Scientist: The target is a STAS domain-containing protein from Burkholderiales, possibly just one domain of it: MVLQDQELNLRNAVSVSEAGLRAIHAGDDIIDMTALESVDSSAVAVMLAWQRRAQATNRKLRFVGVSSSLFSLISLYGLTDFFHLSASIQAERH

The starting design is an 81-residue minibinder: NPFTVKDAIAELKEVLKILKDNDLTEKEVRKLINGLIKKIEKGIKEEKDPDGIAELKTIKDMSEGIRELAADMARKAAAAN

Computed backbone of the complex, before any changes:
């Protein structure tokens, strides 16, 4: 699933979470977060909900395009070990 | 002193360290994390700042997610034997 939102916060967390849960149910195992520019702790809660759905169905979920700010937020909560994170898909822009 | 967002984050980190450093059973995982959730619920009732309430509720949702992930891992580890 390619996340189209530039923000993930309390106002849209439920809607974004449900869209991702439907995508995971449909067989998606990659969530592209490249478009996200603004996040708060709701983003981490949403990622946990997605990870839980994938784990319940024995799927390995990957989060790609994770910004340094989102990675720092996940690290602040000590949750990096719960997710398969990539800082960017590729550093092709040298 | 109320149980604040900063207190909840700090205790969540301690819970995660215990989960990482120990092979807890499903019951032990649920007991450990439910203890944290009770403190967060009390903090929500005492918190007057709407932003603080919203963040505590988000940390509660995270804690519930972690509880189910860790409990499932513990259950599956027990069933593999």
């Amino acid at each position: 699933m390619v996340l189209q939102d530039q923000e993930l916060n309390l106002r849209n967390a439920v809607s974004v979470s449900e869209a991702g849960l439907r995508a995971i149910h449909a067989g998606d195992d990659i969530i592209d977060m490249t478009a996200l520019e603004s996040v708060d702790s709701s983003a981490v809660a949403v990622m946990l909900a997605w990870q839980r759905r994938a784990q319940a169905t024995n799927r390995k979920l990957r989060f790609v395009g994770v910004s340094s700010s989102l990675f720092s937020l996940i690290s602040l909560y000590g949750l990096t070990d719960f997710f398969h994170l990539s800082a960017s898909i590729q550093a092709e822009r040298h | 002193n109320p149980f604040t967002v900063k207190d909840a984050i700090a205790e969540l980190k301690e819970v995660l360290k215990i989960l990482k450093d120990n092979d807890l059973t499903e019951k032990e995982v649920r007991k450990l994390i439910n203890g944290l959730i009770k403190k967060i619920e009390k903090g929500i009732k005492e918190e007057k700042d709407p932003d603080g309430i919203a963040e505590l509720k988000t940390i509660k949702d995270m804690s519930e997610g972690i509880r189910e992930l860790a409990a499932d891992m513990a259950r599956k580890a027990a069933a593999a034997n």

Where do they meet?

Colleague: Binder helix 1 lies along the target's Leu76 to Phe82, including loop residue Gly78. Helix 3 shares that patch and follows the helical target surface from Ser41 to Gln55. All structures and binding changes here are computed, not measured in a lab.

Scientist: Round 1 is E68D+L69F. What do those residues touch?

Colleague: On helix 3, Glu68 rests against target Arg52, and Leu69 against target Gln51, Arg52, Gln55 and Phe82. Predicted binding is reduced. No reliable pose emerges, so contacts cannot explain the loss.

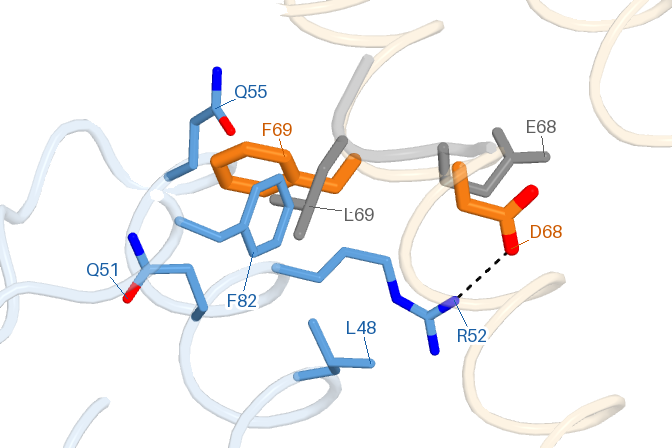
E68D+L69F near target Gln51, Arg52, Gln55 and Phe82, with old side chains gray, new ones orange and target residues blue. In every panel, a dashed line is a polar contact in that particular model; only those that persist from model to model count as bonds in the text.

Scientist: What about L16A, on helix 1?

Colleague: Leu16 contacts target Gly78, Leu79 and Phe82. The variant ranks far better and becomes the parent sequence. Alanine only grazes the target, and binder Lys13 loses a hydrogen bond, but binder Ile9 now reaches target Leu76, and binder Leu12 target Tyr77. The smaller side chain probably lets the helix settle closer.

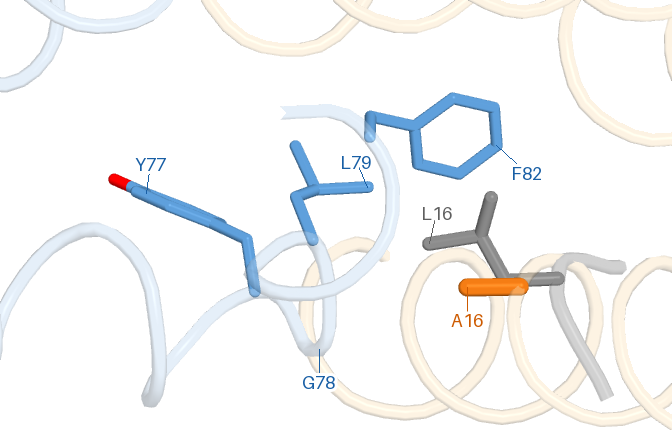
L16A beside target Tyr77, Gly78, Leu79 and Phe82.

Scientist: And K20H+E55Q?

Colleague: Binder Lys20 forms a salt bridge with target Asp81, while binder Glu55 hydrogen-bonds to target Ser41 and Tyr77. Predicted binding is greatly reduced. Histidine hydrogen-bonds to Asp81, but the glutamine finds no stable partner. Losing either charge could be responsible.

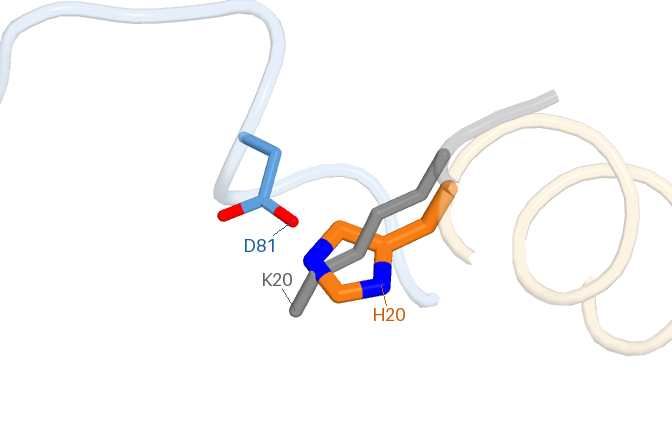
K20H beside target Asp81.

Scientist: How does L12W+I66M fare?

Colleague: Binder Leu12 touches target Tyr77, and binder Ile66 meets target Leu48, Leu79 and Phe82. The pair ranks far worse, with no dependable pose. Tryptophan may be too bulky, though neither mutation is isolated.

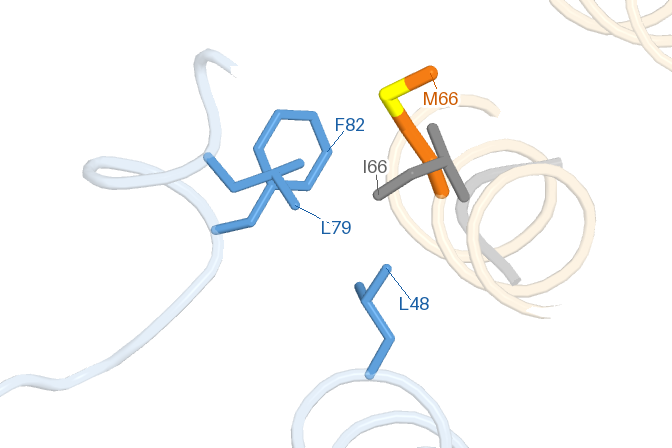
I66M among target Leu48, Leu79 and Phe82.

Scientist: Round 5 is I59V, on helix 3.

Colleague: Ile59 only brushes target Tyr77. Trimming it reduces predicted binding. Valine makes no lasting contact, and although binder Ala16 meets target Gly78, the packing gained in round 2 disappears, as does binder Glu55's bond to target Ser41. Isoleucine may brace its neighbours.

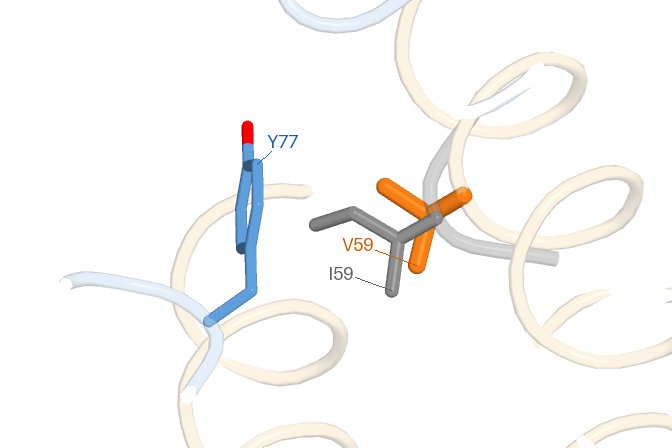
I59V near target Tyr77.

Scientist: What happens with I9T+M62I?

Colleague: Ile9, on helix 1, touches target Leu76 and Tyr77. Met62, on helix 3, sits among target Val44, Ala45, Leu48 and Tyr77. Predicted binding is improved, and both mutations join the parent sequence. The new residues keep those partners, and binder Ala16 settles against target Gly78. The fit may be subtly closer, but neither mutation can take sole credit.

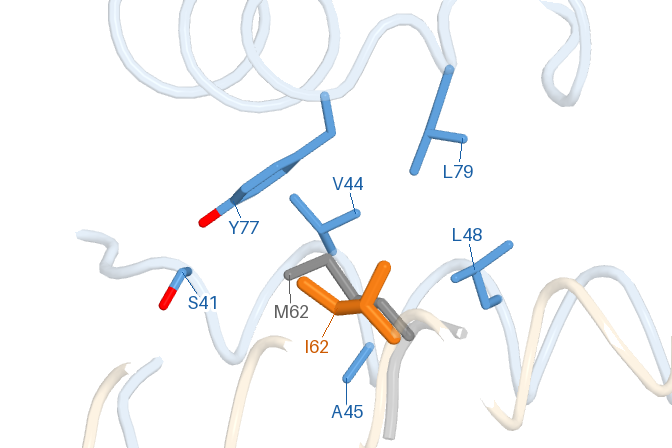
M62I among target Val44, Ala45, Leu48 and Tyr77.

Scientist: And I66L+M73T, both on helix 3?

Colleague: Ile66 contacts target Leu48, Leu79 and Phe82, while Met73 skims target Gln55. This ranks better, so both are carried forward. Leucine keeps Leu79 and Phe82, and threonine hydrogen-bonds to Gln55. The gain could come from that bond, leucine's shape, or both.

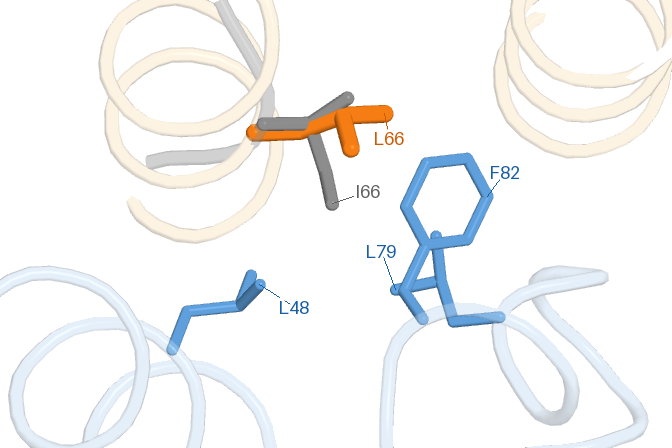
I66L beside target Leu48, Leu79 and Phe82.

Scientist: Round 8 is E55N+E68F.

Colleague: Binder Glu55 bonds to target Ser41 and Tyr77, and binder Glu68 lies against target Arg52. The result ranks worse. Phenylalanine retains Arg52, but asparagine loses both bonds, perhaps because it is shorter and uncharged. Binder Lys13 and Leu69 also lose some packing.

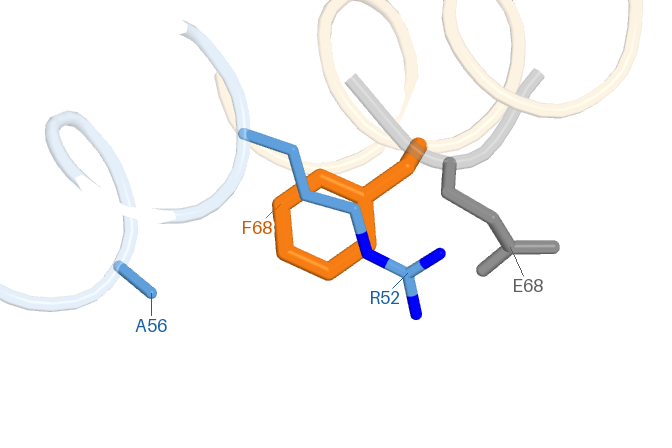
E68F near target Arg52 and Ala56.

Scientist: What does T58I do?

Colleague: Thr58, on helix 3, rests on target Ser41 and Ser42. Predicted binding is essentially unchanged, so threonine stays. Isoleucine keeps both serines and reaches the target's loop residue Leu10, a contact that apparently adds little.

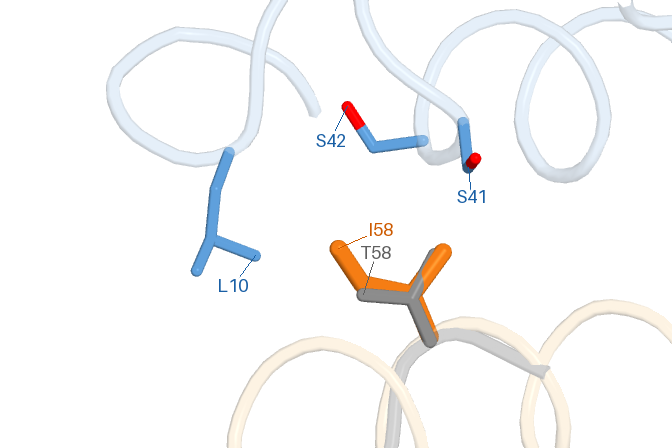
T58I beside target Leu10, Ser41 and Ser42.

Scientist: How about I62L+L66W?

Colleague: Binder Ile62 nestles among target Ser41, Val44, Ala45, Leu48 and Tyr77, and binder Leu66 meets target Leu79 and Phe82. Predicted binding is sharply reduced, leaving no trustworthy pose. Tryptophan may overfill this hydrophobic patch, though the leucine could contribute.

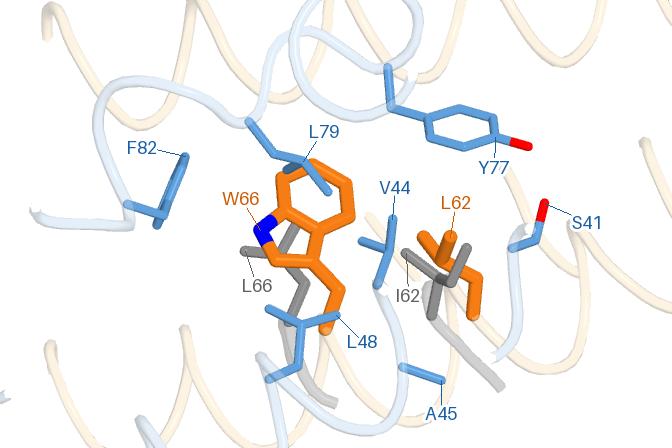
I62L+L66W facing target Val44, Leu48, Tyr77, Leu79 and Phe82.

Scientist: And A16D+L19Y, on helix 1?

Colleague: Ala16 touches target Gly78, and Leu19 target Phe82. The variant ranks far worse and cannot be placed reliably. Burying aspartate's charge in a tight space is plausibly costly, and tyrosine may add crowding.

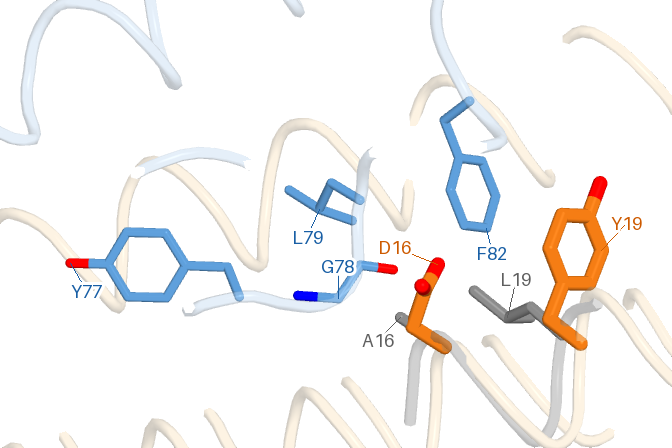
A16D+L19Y laid onto the parent sequence's pose, near target Gly78 and Phe82.

Scientist: Round 12 is K20M+I62Y.

Colleague: Binder Lys20 pairs with target Asp81, and binder Ile62 occupies the patch around target Val44 and Leu48. Predicted binding is much reduced, and the pose is uncertain. Methionine cannot form the salt bridge, and tyrosine may not fit, so either could matter.

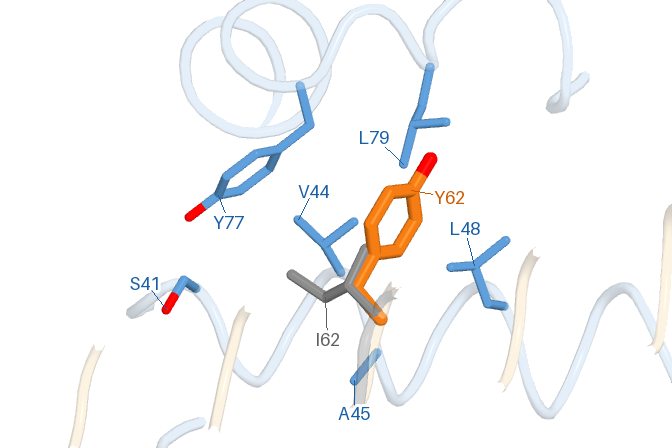
I62Y laid onto the parent sequence's pose, among target Val44, Ala45, Leu48 and Tyr77.

Scientist: What about I59V+I62L?

Colleague: Both binder isoleucines touch target Tyr77, with Ile62 also spanning target Ser41 to Leu48. This ranks worse. Valine scarcely reaches Tyr77, leucine loses Ser41 and Leu48, and binder Glu55 loses its hydrogen bonds. Since I59V alone also ranks worse in round 5, leucine need not be the cause.

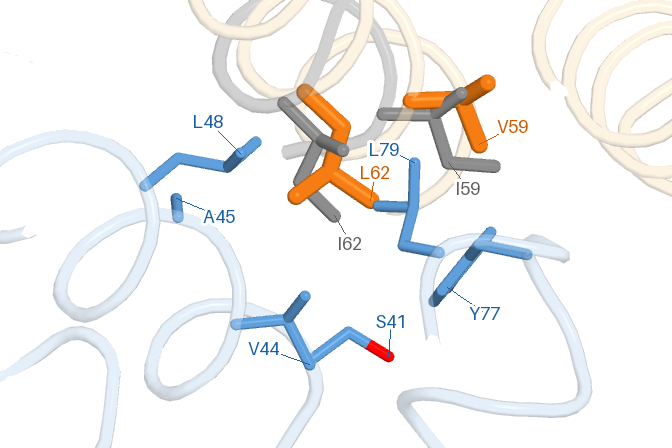
I59V+I62L near target Ser41, Val44, Leu48 and Tyr77.

Scientist: And I59G+E68L?

Colleague: Binder Ile59 leans on target Tyr77, and binder Glu68 on target Arg52. Predicted binding is reduced. Leucine keeps Arg52, but glycine has no stable contact, binder Glu55's bonds vanish, and binder Ala16 leaves target Gly78. That again suggests Ile59 supports its neighbours, and glycine may also loosen the helix.

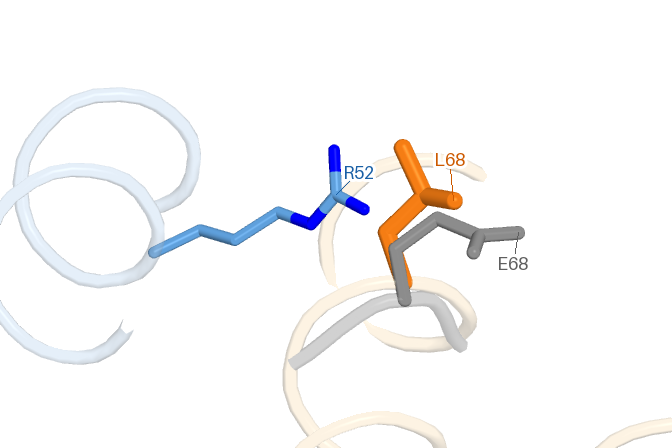
E68L beside target Arg52.

Scientist: Round 15 is L12A+A16K.

Colleague: Binder Leu12 and Ala16 meet target Tyr77 and Gly78, respectively. The combination ranks far worse, without a credible pose. Alanine probably gives up hydrophobic packing, while lysine brings length and charge where space seems scarce.

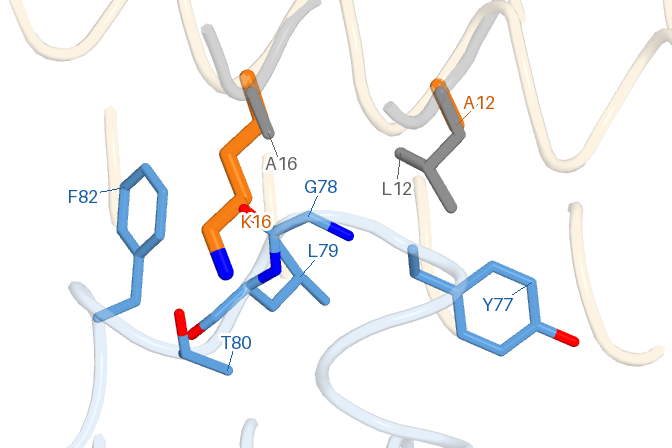
L12A+A16K laid onto the parent sequence's pose, near target Tyr77, Gly78 and Leu79.

Scientist: How does T73R compare?

Colleague: Binder Thr73 hydrogen-bonds to target Gln55. The ranking is about level, so the parent sequence stands. Arginine both bonds to and lies against Gln55, but binder Lys76 loses its bond to target Asn58, possibly an even trade.

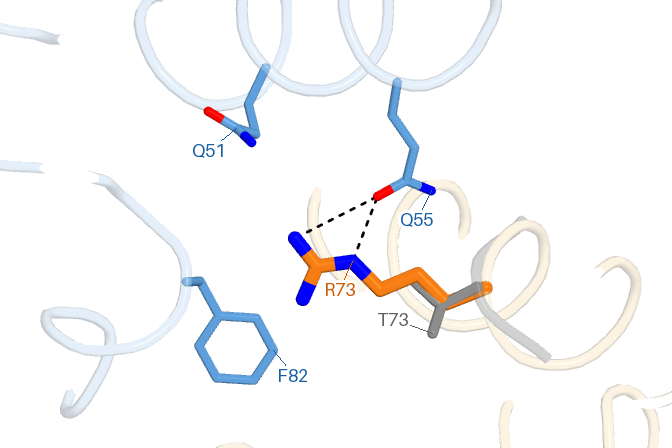
T73R near target Gln51, Gln55 and Phe82.

Scientist: And I62M, restoring the starting residue?

Colleague: Binder Ile62 touches target Ser41, Val44, Ala45, Leu48 and Tyr77. Predicted binding is about unchanged, and isoleucine is retained. Methionine reaches the same partners, so either seems to fit. This hints that I9T matters in round 6, although the surrounding sequence now differs.

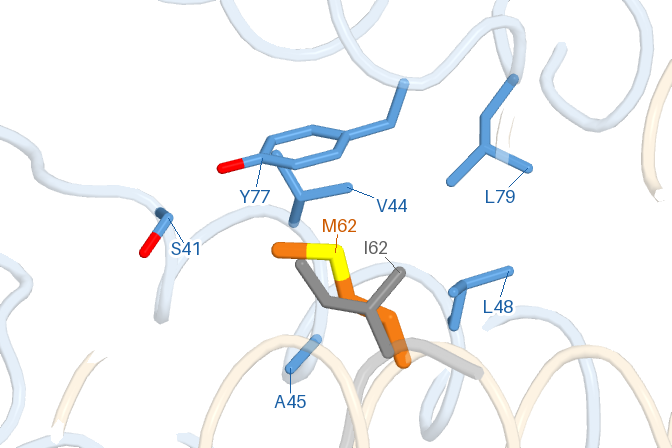
I62M among target Ser41, Val44, Ala45, Leu48 and Tyr77.

Scientist: What does K13R do?

Colleague: Lys13, on helix 1, lies against target Tyr77 and Gly78. The variant ranks about the same and is not kept. Arginine hydrogen-bonds to the backbone of target Ser75 and Leu76 and contacts Leu76 and Tyr77. Binder Ala16 loses target Gly78, perhaps offsetting those gains.

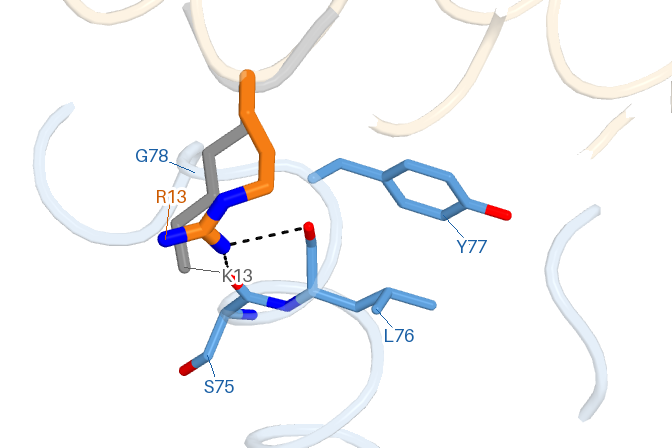
K13R beside target Ser75, Leu76, Tyr77 and Gly78.

Scientist: Which design ranks best overall?

Colleague: The one carrying I9T+L16A+M62I+I66L+M73T, which ranks far better than the start and has a confidently predicted interface: NPFTVKDATAELKEVAKILKDNDLTEKEVRKLINGLIKKIEKGIKEEKDPDGIAELKTIKDISEGLRELAADTARKAAAAN

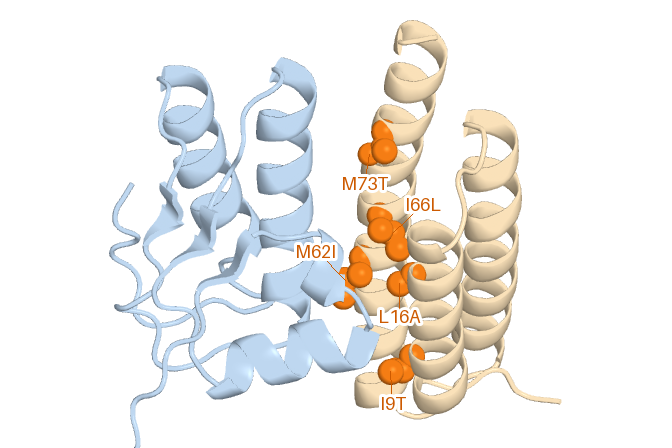
The final complex, with the target pale blue, the binder pale orange and side chains that differ from the start as orange spheres.

Scientist: So what does this target want from a binder?

Colleague: The predictions favor medium-sized hydrophobic side chains at the centre: isoleucine or methionine at binder position 62 against target Val44, Ala45 and Leu48, binder Leu12 and Ile59 against target Tyr77, and binder Leu19 and Leu66 against target Phe82. The clearest single preferences are a small alanine at 16, facing target Gly78, and isoleucine over valine at 59.

Around that centre, the favored design pairs binder Lys20 with target Asp81, binder Glu55 with target Ser41 and Tyr77, and binder Thr73 with target Gln55, though the support comes from paired mutations. Added contacts at binder positions 13, 58 and 73 bring no clear predicted gain. The predictions argue against bulk or charge at 16 and shortening 59. More tentatively, they disfavor removing the charges at 20 and 55 or placing aromatic rings at 12, 19, 62, 66 or 69.